# A minibinder against a Paenibacillus DinB-like protein

The target is a DinB-like domain-containing protein from Paenibacillus, and the sequence used here may cover just one domain of it. The site combines a short strand, parts of the helical surface and the neighboring loops, with a mixture of charged, polar and hydrophobic side chains.

Target sequence: MESSLIFDQLAFARKNTLRILEGLTESDATRIPENFRNHILWHAGHIYLVQERFAFMLHGFDAQLPESFMTLFAAGTTPLTWTETPPSMSEVIDRLGQQQQRIQTALADKFADKALSPYTTSSGFRLETIGEFLNFTLYHEGMHISTIKHYKMLLNL

The binder is a helical miniprotein of 84 residues.

Starting sequence: MTREQLLIYFAPEPNAEASAKGYASASFTEEDDKEAAAALQAFADEFGITQGEVYTAIKRALRSGELSVEDLSLESIREFLRNR

Co-folded model of the target and the binder:
């Protein structure tokens, strides 16, 4: 029951992410609002990266994560200092669209399993099981959905 | 950054080994992610290459054993990059 609920919630959150990205041009996705240090493409890539790390990489499973994503979208990066060409928004959207089903298929029976690498969020909450990692990504994606919505408002999109 | 933090950030195989030995003292945070990103930028600037090239070189060297897991530090990474 609890694990099926979390996967339903992950699918719901991702559906909302994809909805707010729908119709954005590549140019719109790379506009940085005044006084900010990143853009919609960065936030979309960051959602994907964190989910891939939290669902797969930090547990020793195979991730679908191009190595450039770490230098483009990881915490602490910014488009202002990118030295590599980013993926298109359409590529990121395609990856976001496929990710939830991959997670559900691979992790449905592993919710209570210990993570290979424990992680402490910036607010001090420790994540130790795969289920705890996945549950945190609901909160994490929600924060970035909200940021993207605000960026769209600031940019009149 | 500690050896364990560097392994968590850069290395799938050394990360698996560290987990098998118990991460009881290991701690990795979002601030550690940001510190690693800053270190990548600093190395890229120092050696005139891209952050992606730095990241890939470190991961490959850890996988091959060219960069020692047991003595891993920011300084051992810098020396590897200087000599490659």
């Amino acid at each position: 029951m609890e694990s099926s609920l979390i996967f339903d919630q992950l699918a719901f959150a991702r559906k909302n992410t994809l909805r707010i990205l729908e119709g954005l041009t590549e140019s719109d996705a790379t506009r940085i609002p005044e006084n900010f240090r990143n853009h919609i493409l960065w936030h979309a890539g960051h959602i994907y990266l964190v989910q891939e790390r939290f669902a797969f990489m930090l547990h020793g499973f195979d991730a679908q994560l191009p190595e450039s994503f770490m230098t483009l979208f990881a915490a602490g990066t910014t488009p202002l200092t990118w030295t590599e060409t980013p993926p298109s928004m359409s590529e990121v959207i395609d990856r976001l669209g496929q990710q939830q089903q991959r997670i559900q298929t691979a992790l449905a029976d592993k919710f209570a399993d210990k993570a290979l690498s424990p992680y402490t969020t910036s607010s001090g909450f420790r994540l130790e099981t795969i289920g705890e990692f996945l549950n945190f990504t609901l909160y994490h994606e929600g924060m970035h959905i909200s940021t993207i919505k605000h960026y769209k408002m600031l940019l009149n999109l | 950054m500690t050896r364990e933090q560097l392994l968590i950030y850069f290395a799938p195989e050394p990360n698996a080994e560290a987990s098998a030995k118990g991460y009881a003292s290991a701690s990795f945070t979002e601030e550690d992610d940001k510190e690693a990103a800053a270190a990548l930028q600093a190395f890229a600037d120092e050696f005139g290459i891209t952050q992606g090239e730095v990241y890939t070189a470190i991961k490959r060297a850890l996988r091959s054993g060219e960069l020692s897991v047991e003595d891993l530090s920011l300084e051992s990474i810098r020396e590897f990059l200087r000599n490659r």

All structures described here, and all gains or losses assigned to a substitution, are estimated by computation rather than measured. Each mutant is made from the running best and compared with it.

## The strand-facing loop and helices 3 and 4

The first mutant changes binder Phe28 to Tyr, in the loop before helix 3, and is predicted to be strongly beneficial. Both rings lie against target Tyr119, and in both designs the main chain at this position hydrogen bonds to that of target Thr120. The added hydroxyl may suit the partly polar surroundings, but it has no identified partner, so the contacts do not explain the gain. This mutant becomes the running best, and Tyr28 is carried forward.

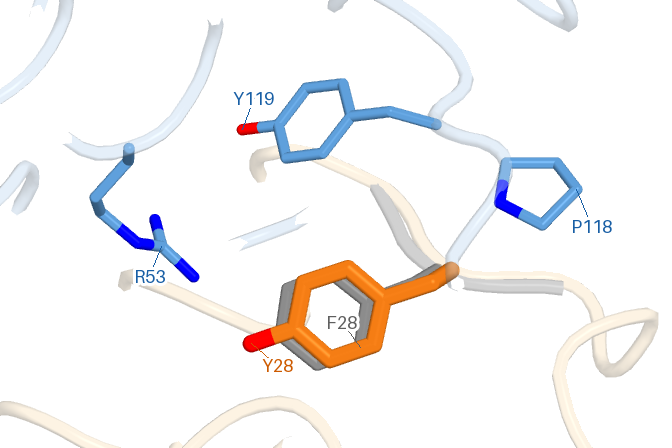
Binder Phe28 to Tyr, with the old side chain in gray, the new one in orange, and target Arg53, Pro118 and Tyr119 in blue. The close-ups each come from a single predicted structure, whose polar contacts are dashed; only those that persist from model to model count as bonds in the text.

The next mutant combines Tyr9 to Met in binder helix 1, Asp33 to Ala in helix 3 and Gln51 to His in helix 4. It is far inferior by the score and cannot be placed reliably on the target. In the running best, Tyr9 rests on target Met70, while Asp33 forms a salt bridge with target Arg53 and a hydrogen bond with target Tyr119. Gln51 meets target Thr71 and hydrogen bonds to target Thr81 and Thr83. Alanine cannot supply the bonds of a carboxylate, a plausible cost, although the three effects cannot be separated.

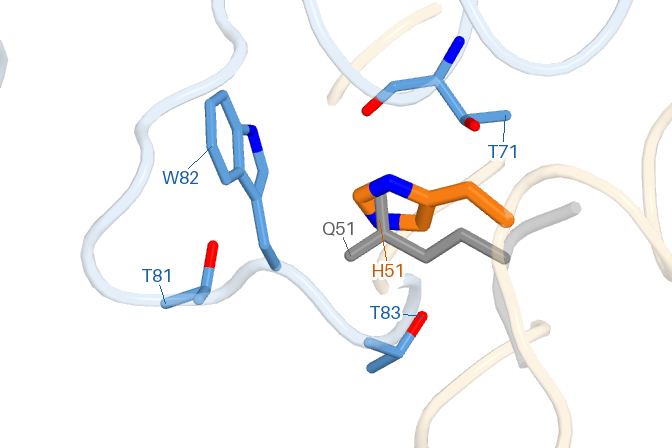
Binder Gln51 to His, overlaid on the earlier design's pose, with target Thr71, Thr81, Trp82 and Thr83.

Changing binder Ala24 to Pro in the loop, Gln41 to Arg in helix 3 and Gln51 to Glu gives a mutant that underperforms in silico. Pro24 gives up a marginal contact with target Pro118. Arg41 only grazes target Thr81, where glutamine makes a hydrogen bond. Glu51 still lies against target Thr71 but loses the bonds to the target's Thr81 backbone and Thr83. A charged glutamate side chain cannot donate a hydrogen bond as an amide can, and the thinner network along this target loop may account for the decline.

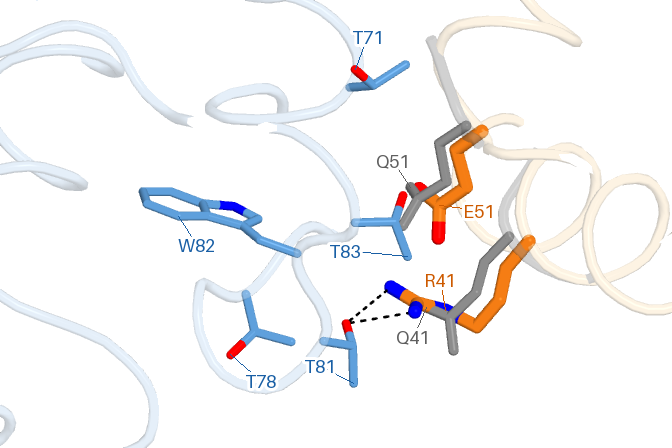
Binder Gln51 to Glu and Gln41 to Arg, with target Thr71, Thr78, Thr81, Trp82 and Thr83.

The single substitution Thr29 to Tyr, in the binder loop, is predicted to be strongly deleterious. Threonine sits against target Thr120, right beside the backbone pairing made by binder Tyr28. With tyrosine there is no dependable model of the complex, which suggests that a large ring is hard to accommodate where the two chains run so close together.

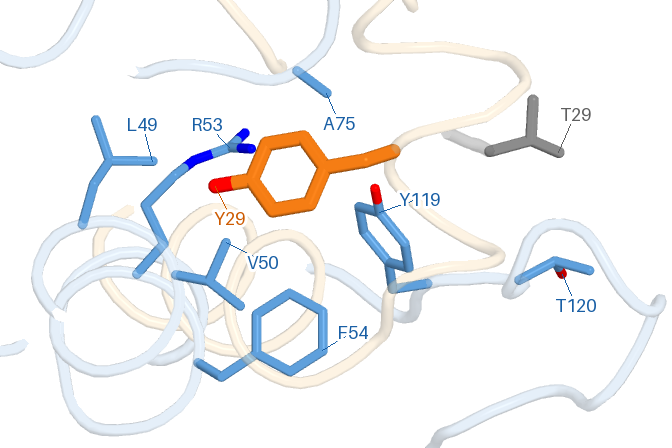
Binder Thr29 to Tyr, superimposed on the earlier design's pose, with target residues including Arg53, Phe54, Tyr119 and Thr120.

Glu30 to Asp, at the start of binder helix 3, underperforms by a wide margin in silico. Glutamate contacts target Ala75 and Ser122 and hydrogen bonds to the serine, whereas the mutant's position on the target is uncertain. Aspartate keeps the charge but is one methylene shorter, so reach and geometry appear to matter here beyond charge alone.

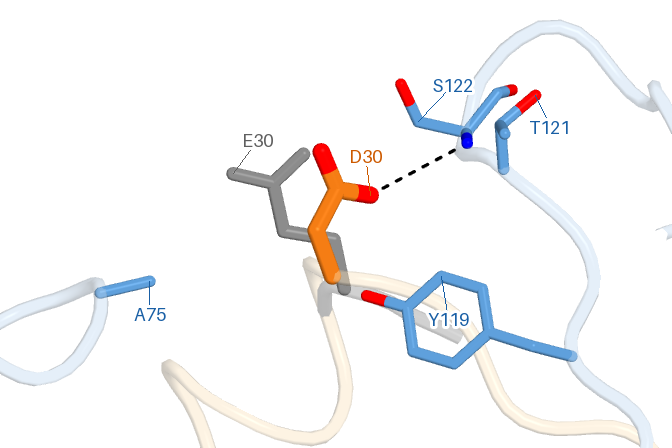
Binder Glu30 to Asp, with target Ala75, Tyr119, Thr121 and Ser122.

## Helix 1, the connecting loops and helix 3

A mutant carrying Ile8 to Gln in binder helix 1, Thr50 to His in the loop before helix 4 and Glu53 to Tyr within helix 4 is far inferior by the score. Before the change, Ile8 touches target Ser117, Thr50 lies against target Thr83 and Glu84, and Glu53 just reaches that same glutamate. No clear binding mode emerges afterward. The two new rings might crowd the target loop, but the polar replacement at position 8 could also contribute.

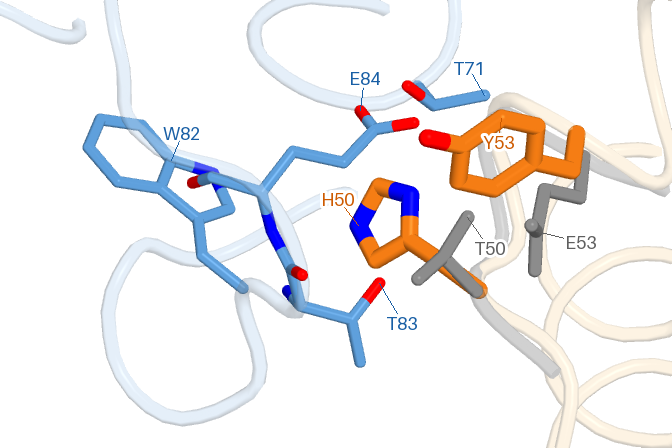
Binder Thr50 to His and Glu53 to Tyr, overlaid on the earlier design's pose, with target Thr71, Trp82, Thr83 and Glu84.

The binder loop substitutions Pro12 to Met, Asn15 to Val and Ala24 to Val are together predicted to be strongly deleterious. Neither Pro12 nor Asn15 has a persistent target contact, and Ala24 only brushes target Pro118, so the contacts do not explain why the modelled complex becomes unreliable. Proline and asparagine often support turns, and replacing them may alter the binder's own shape.

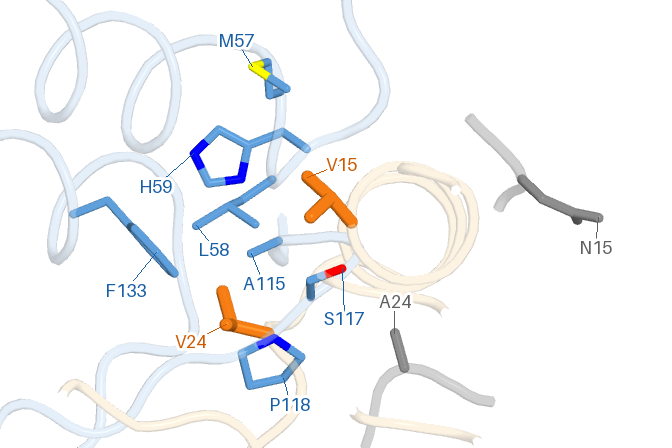
Binder Ala24 to Val and Asn15 to Val, placed on the earlier design's pose, with target residues including Leu58, His59, Ser117 and Pro118.

Within binder helix 3, Glu30 to Tyr, Asp33 to Thr and Ala37 to Gln make a mutant that underperforms severely in silico. It has no well-defined placement, and it lacks both acidic groups that engage target Ser122, Arg53 and Tyr119. It also puts a longer side chain where Ala37 fits against target Gly76. The result agrees with the earlier mutants at positions 30 and 33, without showing which substitution matters most.

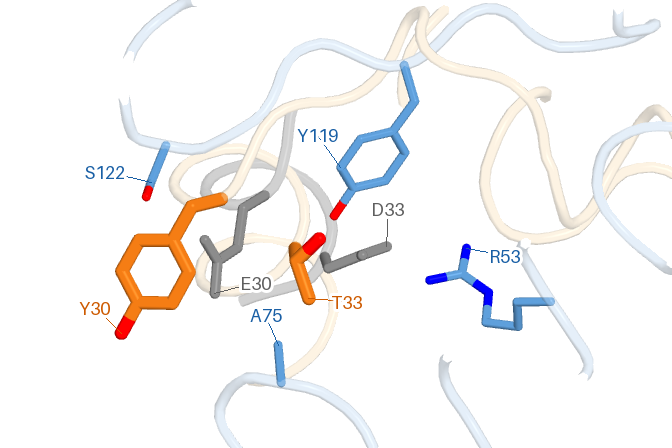
Binder Glu30 to Tyr and Asp33 to Thr, superimposed on the earlier design's pose, with target Arg53, Ala75, Tyr119 and Ser122.

Binder Ile8 to Tyr, joined by Pro14 to Asp in the following loop and Lys34 to Asp in helix 3, is far inferior by the score. In the running best, Ile8 meets target Ser117, Pro14 skims target Gly60, and Lys34 lies across target Ala75 and Gly76. The mutant's contacts cannot be assigned with confidence. Aspartate lacks the long aliphatic stem of lysine and is less favorable in a helix, which may add to any strain from a ring at position 8.

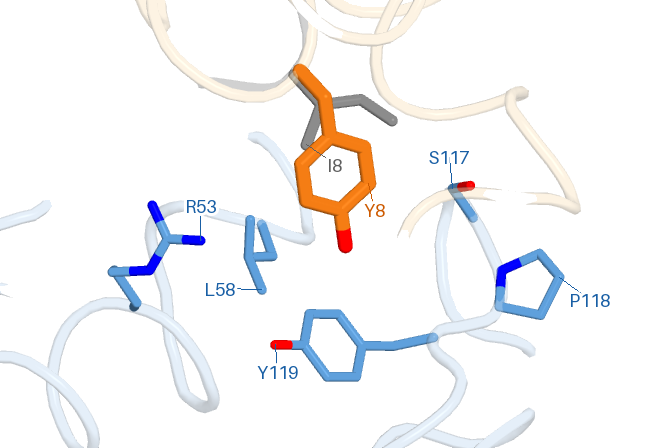
Binder Ile8 to Tyr, with target Arg53, Leu58, Ser117, Pro118 and Tyr119.

## Backbone contacts with target Thr120 and Glu84

Binder Tyr28 to Ile is predicted to be deleterious. Isoleucine keeps the contact with target Tyr119 and the backbone bond to Thr120, and it adds a contact with target Leu58 and a backbone bond to target Pro118. Binder Ser27 also gains a hydrogen bond to target Arg126. However, binder Ile8 and Thr29 lose their contacts with target Ser117 and Thr120, respectively. The branched side chain seems to reseat the loop at its neighbors' expense, so extra local bonds need not improve the whole design.

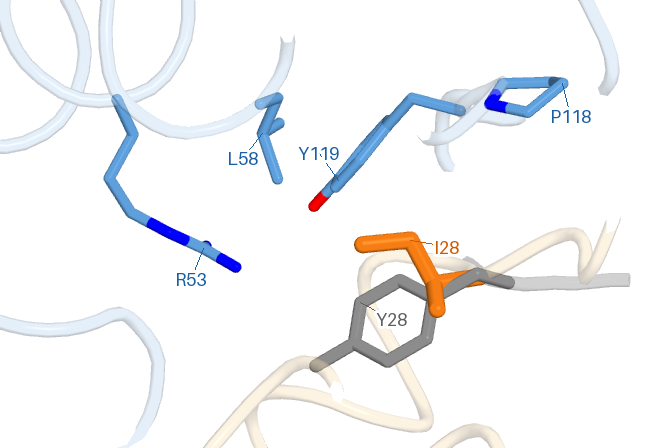
Binder Tyr28 to Ile, with target Arg53, Leu58, Pro118 and Tyr119.

Gly52 to Gln, near the start of binder helix 4, underperforms in silico. The glycine backbone hydrogen bonds to target Glu84. Glutamine instead leans on target Ser68 and Glu84 and bonds to target Thr71, while binder Gln51 loses its bonds to the target's Thr81 backbone and Thr83. The absence of a side chain probably lets this end of the helix approach the target loop closely enough for the original network to form.

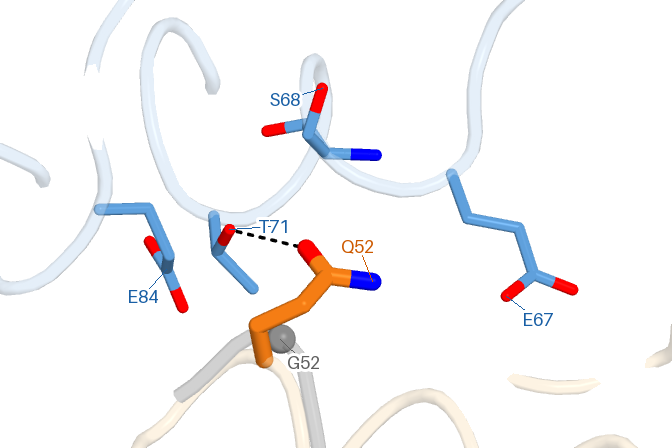
Binder Gly52 to Gln, with target Glu67, Ser68, Thr71 and Glu84.

## The faces of helices 1 and 4

A mutant with binder Ile8 to Phe and Tyr9 to Phe in helix 1, plus Glu13 to Asp in the next loop, is predicted to be strongly deleterious. The original residues contact target Ser117, Met70 and, faintly, Gly60, respectively, and the mutant has no trustworthy docked arrangement. Added bulk at position 8 and the missing hydroxyl at position 9 are both possible causes, and the shorter acid cannot be excluded.

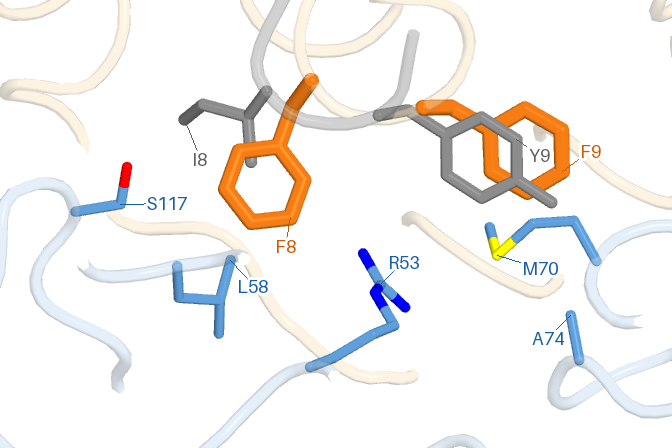
Binder Ile8 to Phe and Tyr9 to Phe, with target Arg53, Leu58, Met70, Ala74 and Ser117.

Binder Tyr9 to Phe and Glu13 to Asp appear again, now with Gln51 to Val, and the mutant is far inferior by the score. Its placement is likewise unresolved. Valine has no amide to reproduce the bond from Gln51 to the backbone of target Thr81. The two substitutions shared with the previous mutant also come under suspicion, but neither is tested alone.

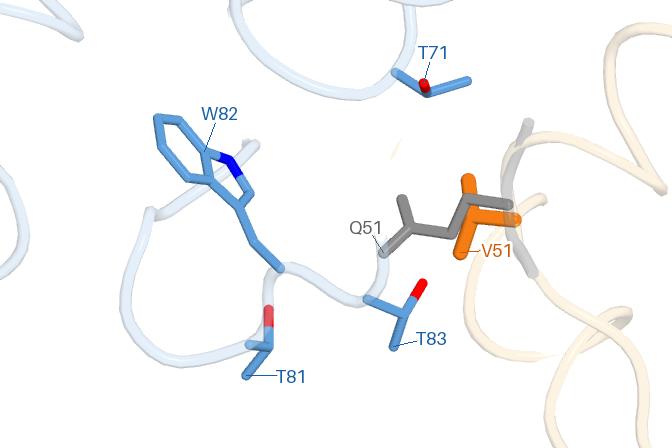
Binder Gln51 to Val, with target Thr71, Thr81, Trp82 and Thr83.

Ile8 to Val in binder helix 1, Gln41 to Leu in helix 3 and Lys59 to Arg in helix 4 give a mutant that greatly outperforms the running best in silico. Val8 makes only light contact with target Arg53, Leu58 and Ser117. Leu41 stays against target Thr81 without the former hydrogen bond. Where Lys59 hardly reaches target Glu67, Arg59 lies against it and forms a salt bridge, an interaction well suited to its broad guanidinium group.

Elsewhere, the backbone of binder Ala26 gains a bond to target Arg126, and binder Glu30 adds a contact with target Tyr119 and a bond to the target's Ser122 backbone. The salt bridge is a plausible contributor, though no single substitution can take the credit. All three are carried forward in the new running best.

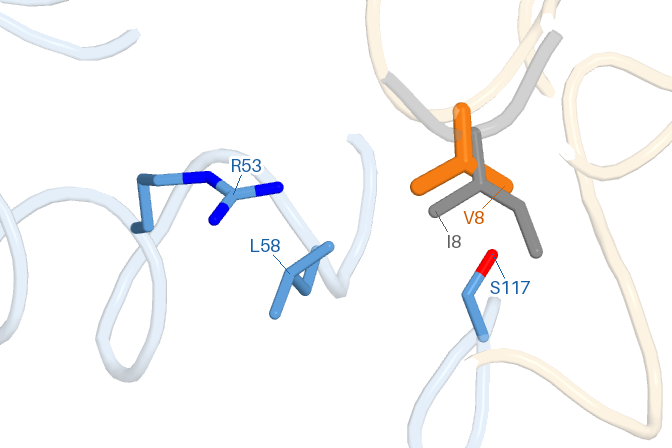
Binder Ile8 to Val, with target Arg53, Leu58 and Ser117.

Binder Arg59 to Glu is predicted to be strongly deleterious. The salt bridge with target Glu67 disappears, Glu59 finds no lasting partner, and the binder shifts on the target. Repulsion between the two carboxylates is a likely factor. This supports a positive charge at position 59, although it does not tell how much arginine adds over lysine.

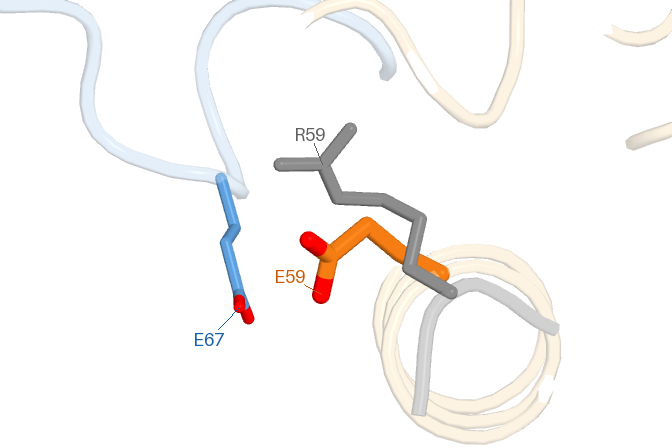
Binder Arg59 to Glu, with target Glu67.

With Tyr9 to Val in binder helix 1, the mutant is inferior by the score. Tyrosine lies against target Met70, whereas valine makes no consistent target contact, and binder Glu30 also loses its close fit against target Ser122. Aromatic rings pair well with methionine, and valine is probably too short to span the gap. Tyr9 is retained.

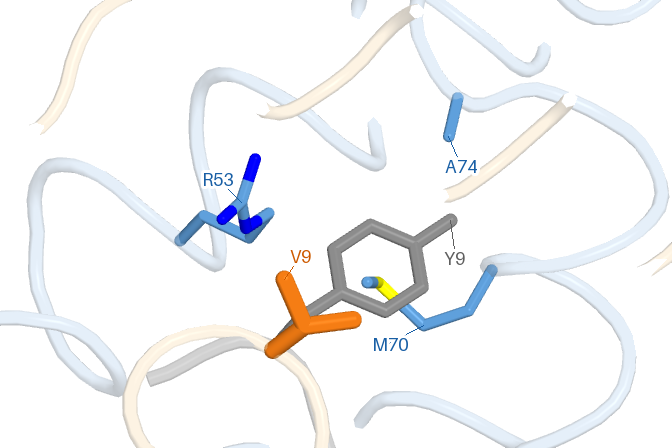
Binder Tyr9 to Val, with target Arg53, Met70 and Ala74.

## The whole interface

The best design overall carries Ile8 to Val, Phe28 to Tyr, Gln41 to Leu and Lys59 to Arg. It is far superior to the start by the score, and its interface is predicted with confidence.

Final sequence: MTREQLLVYFAPEPNAEASAKGYASASYTEEDDKEAAAALLAFADEFGITQGEVYTAIRRALRSGELSVEDLSLESIREFLRNR

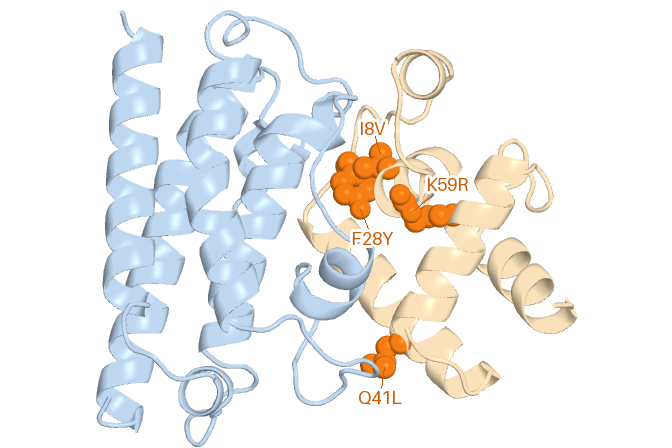
The whole final complex, with the target in pale blue, the binder in pale orange and the side chains that differ from the start as orange spheres.

Along the target strand, the predictions favor a binder loop that pairs its backbone with target Thr120, with tyrosine at position 28 against target Tyr119 and a compact threonine at 29. On binder helix 3 they favor two acids: a glutamate at 30, long enough to reach target Ser122, and an aspartate at 33 facing target Arg53, although the latter is changed only in combinations.

Across the rest of the site, they favor binder Tyr9 against target Met70, the amide of binder Gln51 at the target's Thr81 backbone, binder Gly52 beside target Glu84, and binder Arg59 opposite target Glu67. Binder Tyr55 and Thr56 also engage that glutamate but are never varied, and Val8 and Leu41 are supported only together with Arg59.

The binder changes to avoid, by these predictions, are a bulky ring at 29, a shorter acid at 30, a small branched residue at 9, a long side chain at 52 and a negative charge at 59. New contacts also deserve caution when they displace existing ones nearby.